Designing a minibinder against a BRCT domain-containing protein

The target is a BRCT domain-containing protein from a Dehalococcoidia bacterium.

Target sequence: MAEKVETEKLPLAGKEFVITGRLESLSRQEAEEKIKALGGTAKDNVTKKTTYLVRGADPGGTKLVKAQELGTPQIDEKELLRILEGKS

Starting binder sequence: GPPPEDYSPEQMARFIDMLMNYLKEYAKDPEQAVRELEEVKKLPLKEQRARGMEVVEKYGPPDGEAAKKNNQ

Predicted complex (target, then binder):
Amino acid sequence: MAEKVETEKLPLAGKEFVITGRLESLSRQEAEEKIKALGGTAKDNVTKKTTYLVRGADPGGTKLVKAQELGTPQIDEKELLRILEGKS
Amino acid sequence: GPPPEDYSPEQMARFIDMLMNYLKEYAKDPEQAVRELEEVKKLPLKEQRARGMEVVEKYGPPDGEAAKKNNQ
Repeated sequence: MAEKVETEKLPLAGKEFVITGRLESLSRQEAEEKIKALGGTAKDNVTKKTTYLVRGADPGGTKLVKAQELGTPQIDEKELLRILEGKS
Repeated sequence: GPPPEDYSPEQMARFIDMLMNYLKEYAKDPEQAVRELEEVKKLPLKEQRARGMEVVEKYGPPDGEAAKKNNQ
């Protein structure tokens, strides 16, 4: 019997997040923990491997500019929360 | 990203415009920040990216919750 784990890959498996700025609803650490719980990873620097830049309030220029140069998709806190809540 | 020397004048102008938009939206003193970025546009092309990023770091907000001052 094939194990369900492979076919039930966690929702964020293979997804890499970088957070910049301040989040209103949760700390950066809390966001990173929730991302990891769903199989994703959180990194401090934007690279070609970054899936999303999460923009909080007052985002840092270095990360934001790097994401724009690399074409990294940007999401706001509301979209992050929808992803983390994943319930439908 | 491409090396700075590979940026055409058109690519550099788009990059500087991107920095301008960031500073207008997020900088503490956007008028002064924009003025300094205008001076960057007068520099040799190969210097503009690095000097533009210096303006962004000088005037943009610190990144997130870790703005502890260790040296300065």

All structures and effects on binding are computer predictions rather than measurements.

1. Q: With the starting binder as the template, what does M18D+Y22F+E65D do? A: Predicted affinity is far lower. In the template's helix 1, M18 rests on target Q68 and Y22 hydrogen-bonds to the backbone of target P59 and G61, while loop residue E65 only grazes the target. The mutant has no reliable pose. Losing the tyrosine hydroxyl or adding charge at position 18 could each be responsible.

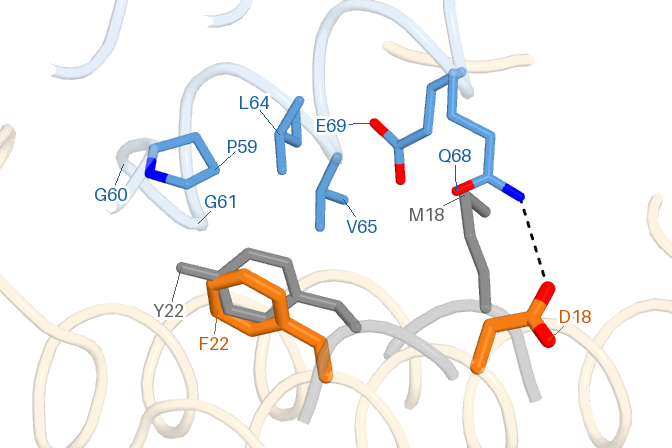
Y22F and M18D near target P59, G61 and Q68, with old side chains gray, new ones orange and target residues blue. Throughout, dashed lines are the polar contacts of just the one model drawn; a bond that most other predictions lack is treated as absent in the text.

2. Q: What about M18F+L19F, both in helix 1? A: Predicted affinity is lower. Position 18 moves from target Q68 to L64 and V65, while position 19 stays on target V65. The rings find hydrophobic partners, so contacts alone do not explain the decline.

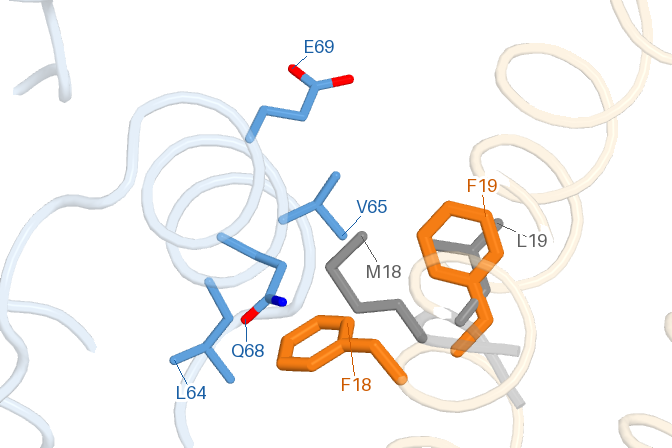
M18F and L19F beside target L64, V65 and Q68.

3. Q: How does Y26W+E65F fare? A: This mutant has lower predicted affinity. Y26 in helix 1 hydrogen-bonds to target R55 and lies against P59. Tryptophan covers target A57, D58 and P59 but loses that bond, a possible cost. In the loop, F65 gains contact with target I19.

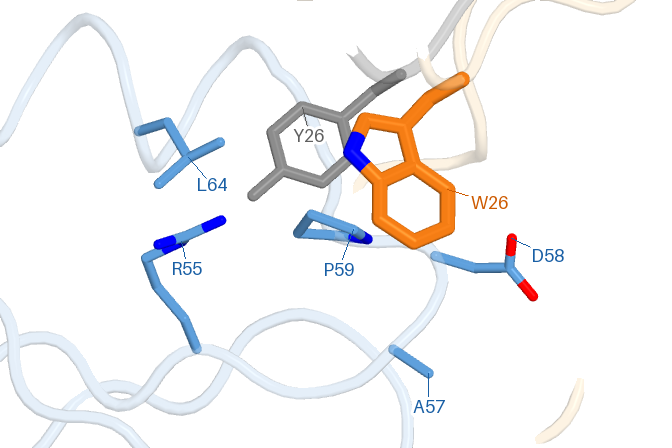
Y26W beside target R55, A57, D58 and P59.

4. Q: What follows from Y7R+Y22E? A: Modelled affinity is much lower. Loop residue Y7 originally hydrogen-bonds to target E69, and Y22 covers target G60, G61 and L64. The mutant cannot be placed with confidence. Glutamate may suit that uncharged patch poorly, though neither substitution is tested alone.

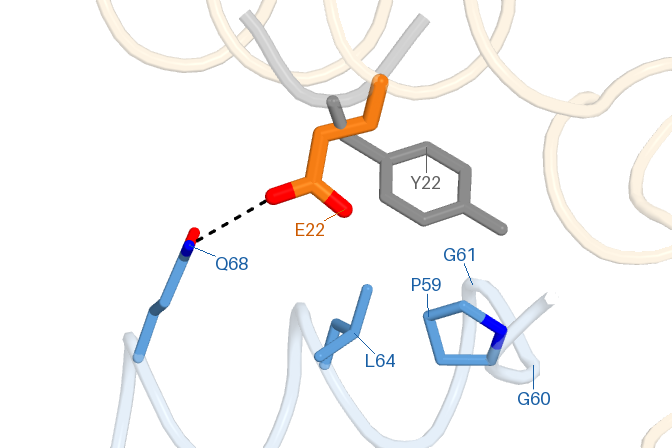
Y22E near target P59, G60, G61 and L64.

5. Q: What happens with Y26V+V56G? A: Predicted affinity falls steeply. Valine cannot reproduce the bond from Y26 to target R55, and glycine removes the helix 3 side chain that meets target G61. Glycine may also loosen that helix. No dependable complex emerges.

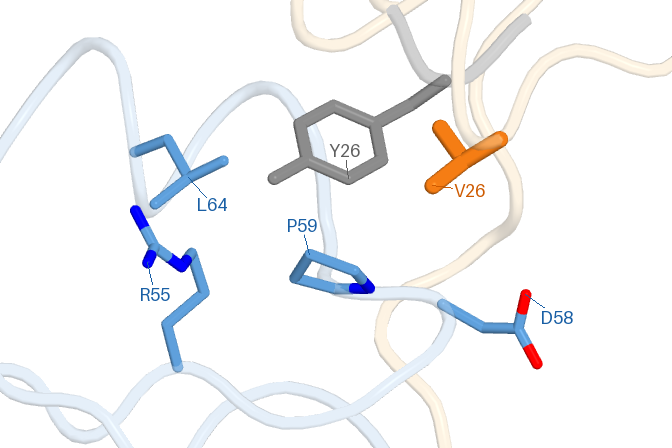
Y26V near target R55, P59 and L64.

6. Q: And M18V+Y26V+V56R? A: Predicted affinity is again far lower. The original residues touch target Q68, R55 and G61, respectively, and the mutant's placement is uncertain. Both valines shorten the reach of helix 1, while arginine may be too large for the space at position 56.

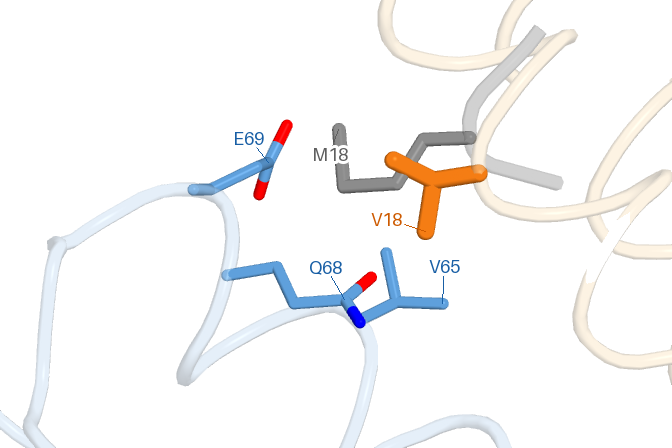
M18V, laid onto the template's pose, near target V65, Q68 and E69.

7. Q: What is the effect of Y7R+M53I+V56I? A: It lowers predicted affinity. The helix 3 isoleucines keep the contacts with target V65 and G61, but R7 finds no lasting partner, despite a charge that might suit target E69. Besides that lost hydrogen bond, binder F15 leaves target E69 and binder L19 leaves target V65.

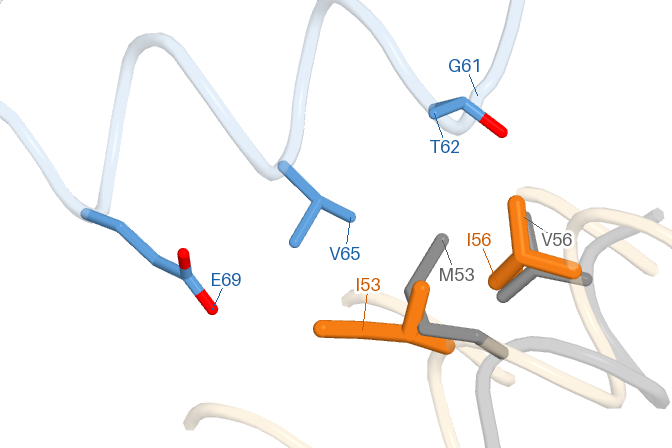
M53I and V56I beside target G61, T62 and V65.

8. Q: How does Y7F+P61M, a pair of loop substitutions, compare? A: Computed affinity is lower. M61 touches target D58 as proline does, but F7, lacking a hydroxyl, gives up the bond to target E69. Binder Y26 and D63 gain contacts, yet these apparently do not compensate. Together with mutant 7, this suggests that the Y7 bond helps this template.

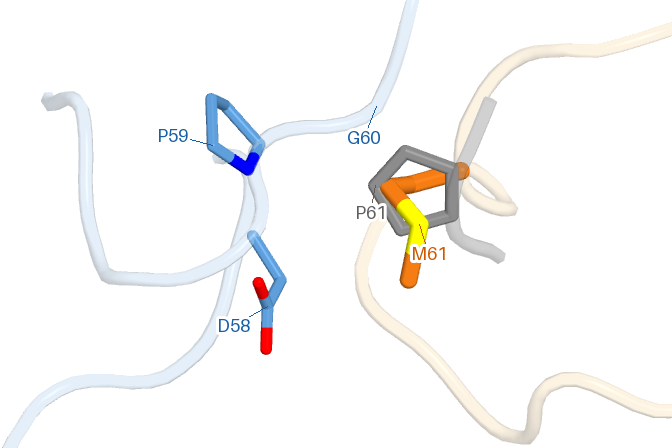
P61M beside target D58, P59 and G60.

9. Q: What does Y22R+D63Y do? A: Predicted affinity drops sharply. In the template, loop residue D63 forms salt bridges with target R28 and K63 and hydrogen bonds with target T20 and G21. Tyrosine cannot supply that charge, and R22 brings a charge to the ring's site by target L64. Either could explain why no convincing pose is found.

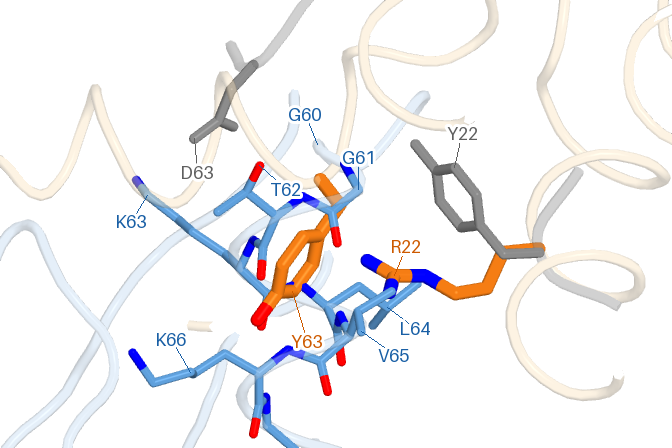
D63Y and Y22R, laid onto the template's pose, near target G60, G61, K63 and L64.

10. Q: What comes of M20R+K24R in helix 1? A: Predicted affinity is higher, and this mutant becomes the template. Neither position touches the target consistently, before or after, so the contacts offer no explanation. An effect on the binder's own helix is possible.

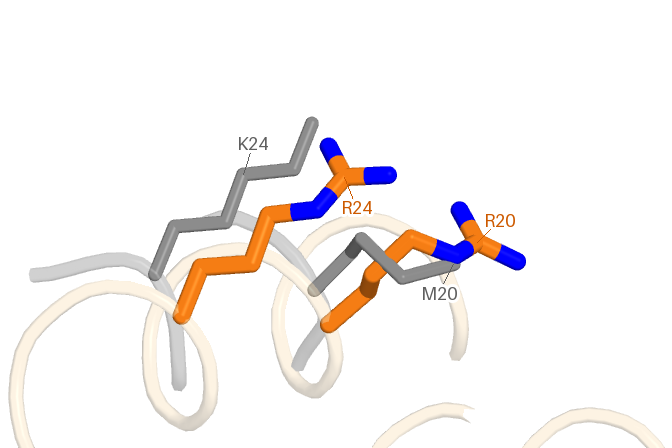
M20R and K24R, with no target residue close enough to draw.

11. Q: How does L23F+P62G fare? A: Its predicted affinity is far lower. Position 23 in helix 1 has no stable target contact either way. In the loop, P62 only brushes target D58, whereas G62 makes a backbone hydrogen bond with target G60. However, binder D63 loses its hold on target G21 and G60, and binder L19 leaves target V65, which may outweigh the gain.

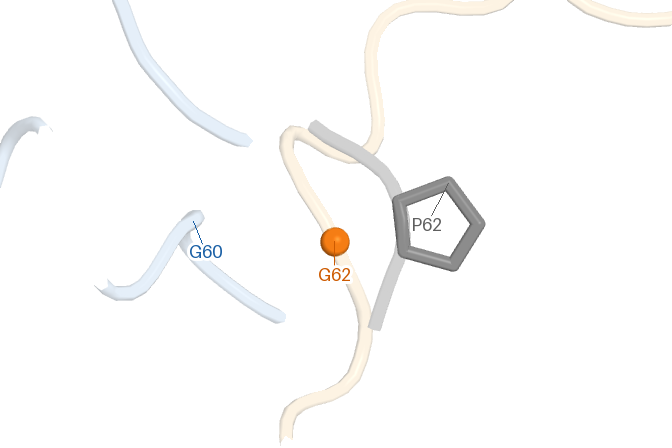
P62G beside target G60.

12. Q: What about D17N+G60M? A: Affinity is predicted to be lower. Position 17 in helix 1 stays out of the interface, while loop position 60 newly reaches target G61. The binder shifts: its K68 meets target D44, and its Y22 trades bonds to the backbone of target P59 and G61 for a bond to Q74 and contact with V65. That exchange may be unfavorable here.

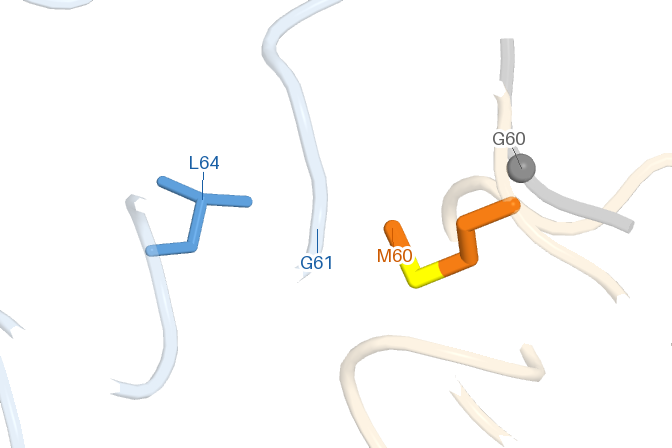
G60M beside target G61 and L64.

13. Q: What happens with R49N+A66D? A: The result is much lower predicted affinity. In helix 3, the salt bridge from R49 to target E69 becomes a neutral hydrogen bond, and binder Y7 loses its bond to the same glutamate. Loop position 66 has no lasting contact in either form. A looser grip on target E69 is a plausible cause.

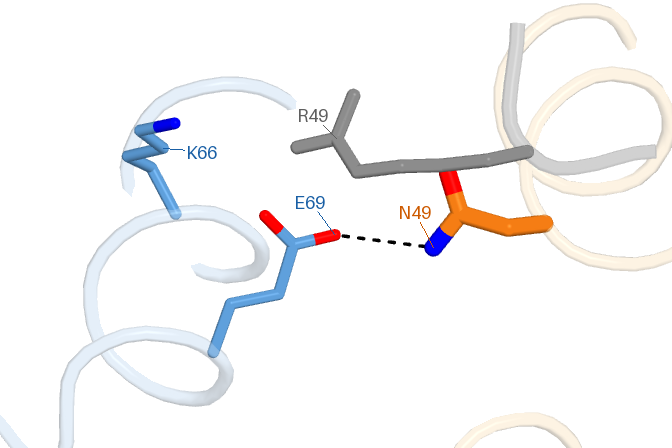
R49N near target K66 and E69.

14. Q: What follows from R49Y+G60M+P62G? A: Predicted affinity rises, making this the new template. Y49 replaces the salt bridge to target E69 with a hydrogen bond. M60 now lies against target G61 and bonds to it backbone to backbone, while G62 only skims the surface. The pose shifts, giving binder D63 a salt bridge to target R22 and taking binder F15 off target V65 and E69. G60M and P62G each appear in an earlier losing mutant, so their value may depend on the combination.

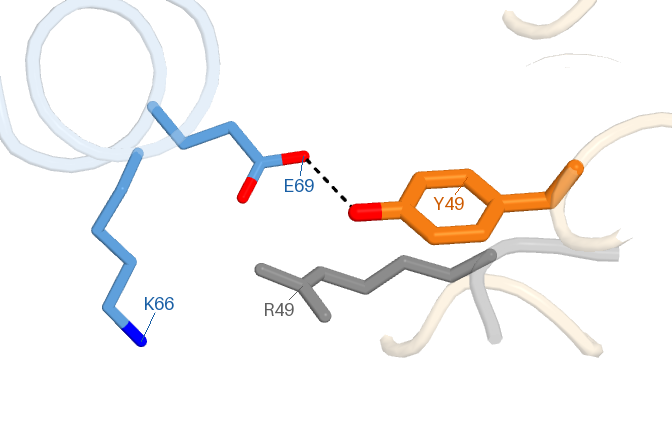
R49Y near target K66 and E69.

15. Q: How does Y26E+P61Q compare? A: Modelled affinity is far lower. Y26 bonds to target R55 and rests on target P59 and L64, whereas P61 hardly reaches target G60. Glutamate could in principle pair with the arginine, but no reliable pose appears. Losing the ring, or the proline's rigidity, may be the reason.

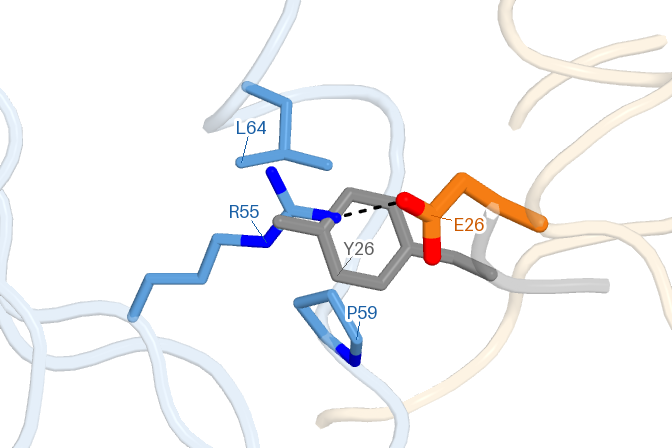
Y26E near target R55, P59 and L64.

16. Q: What does L19V+Y22I do? A: It gives higher predicted affinity and is carried forward as the template. I22 keeps the contacts with target L64 and V65 while giving up tyrosine's bond to target Q74. V19, like leucine, just grazes target V65. Binder K28 gains a salt bridge to target D58, and binder V56 and M60 reach target V65 and P59, respectively. The smaller hydrophobic side chains may let the binder settle closer.

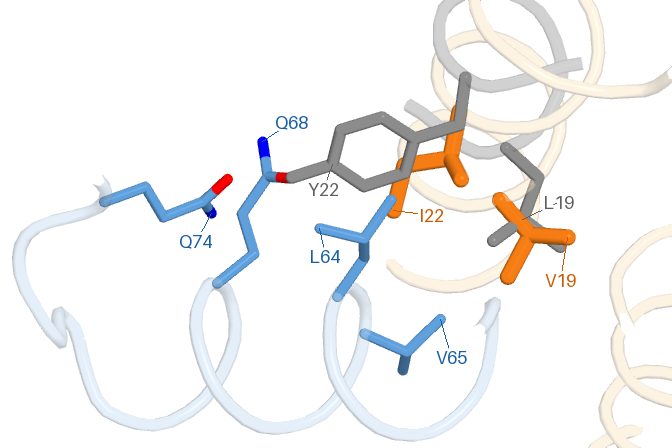
Y22I and L19V near target L64, V65 and Q74.

17. Q: What is the effect of Y26F+K68I? A: Predicted affinity is much lower. Phenylalanine keeps the ring but lacks the hydroxyl that bonds to target R55, and the mutant has no trustworthy pose. Loop residue K68 makes no regular target contact in the template, so the missing hydroxyl is the likelier cause, though it is not isolated.

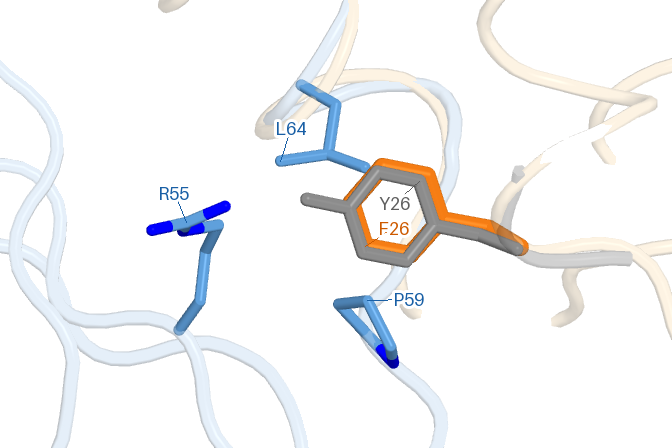
Y26F, laid onto the template's pose, near target R55, P59 and L64.

The best design is mutant 16, which carries L19V+M20R+Y22I+K24R+R49Y+G60M+P62G relative to the start. Its predicted affinity is far higher than the starting binder's, and its interface is modelled with confidence.

Final binder sequence: GPPPEDYSPEQMARFIDMVRNILREYAKDPEQAVRELEEVKKLPLKEQYARGMEVVEKYMPGDGEAAKKNNQ

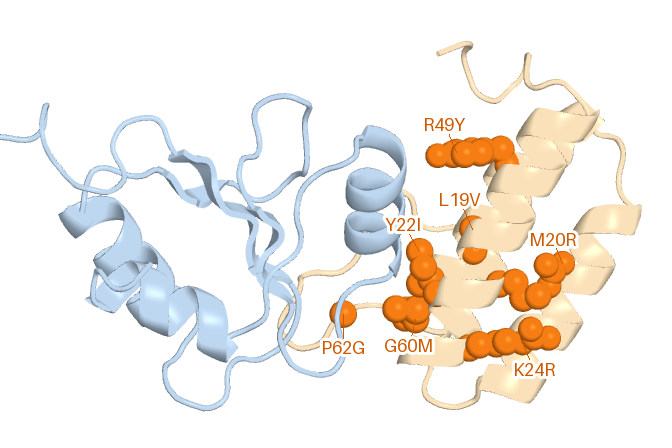
The final complex, with the target pale blue, the binder pale orange and side chains that differ from the start as orange spheres.

The predictions favor a binder that covers the target's P59 to V65 stretch with hydrophobic side chains: I22 on target L64 and V65, M53 on target T62 and V65, V56 on target G61 and V65, and M60 on target P59 and G61, supported by a backbone hydrogen bond. Binder M18 adds contact with target Q68 and E69. Around this patch, the target's charged residues take polar partners, with binder Y26 bonding to R55, binder K28 to D58 and binder Y49 to E69.

Tyrosine at binder position 26 is the clearest preference, since every mutant that replaces it has lower predicted affinity. The predictions also disfavor mutants with a charge at position 22, phenylalanines at 18 and 19, asparagine at 49 or tyrosine at 63, and, in the starting pose, those lacking Y7. All these substitutions come with others, so each preference remains an inference.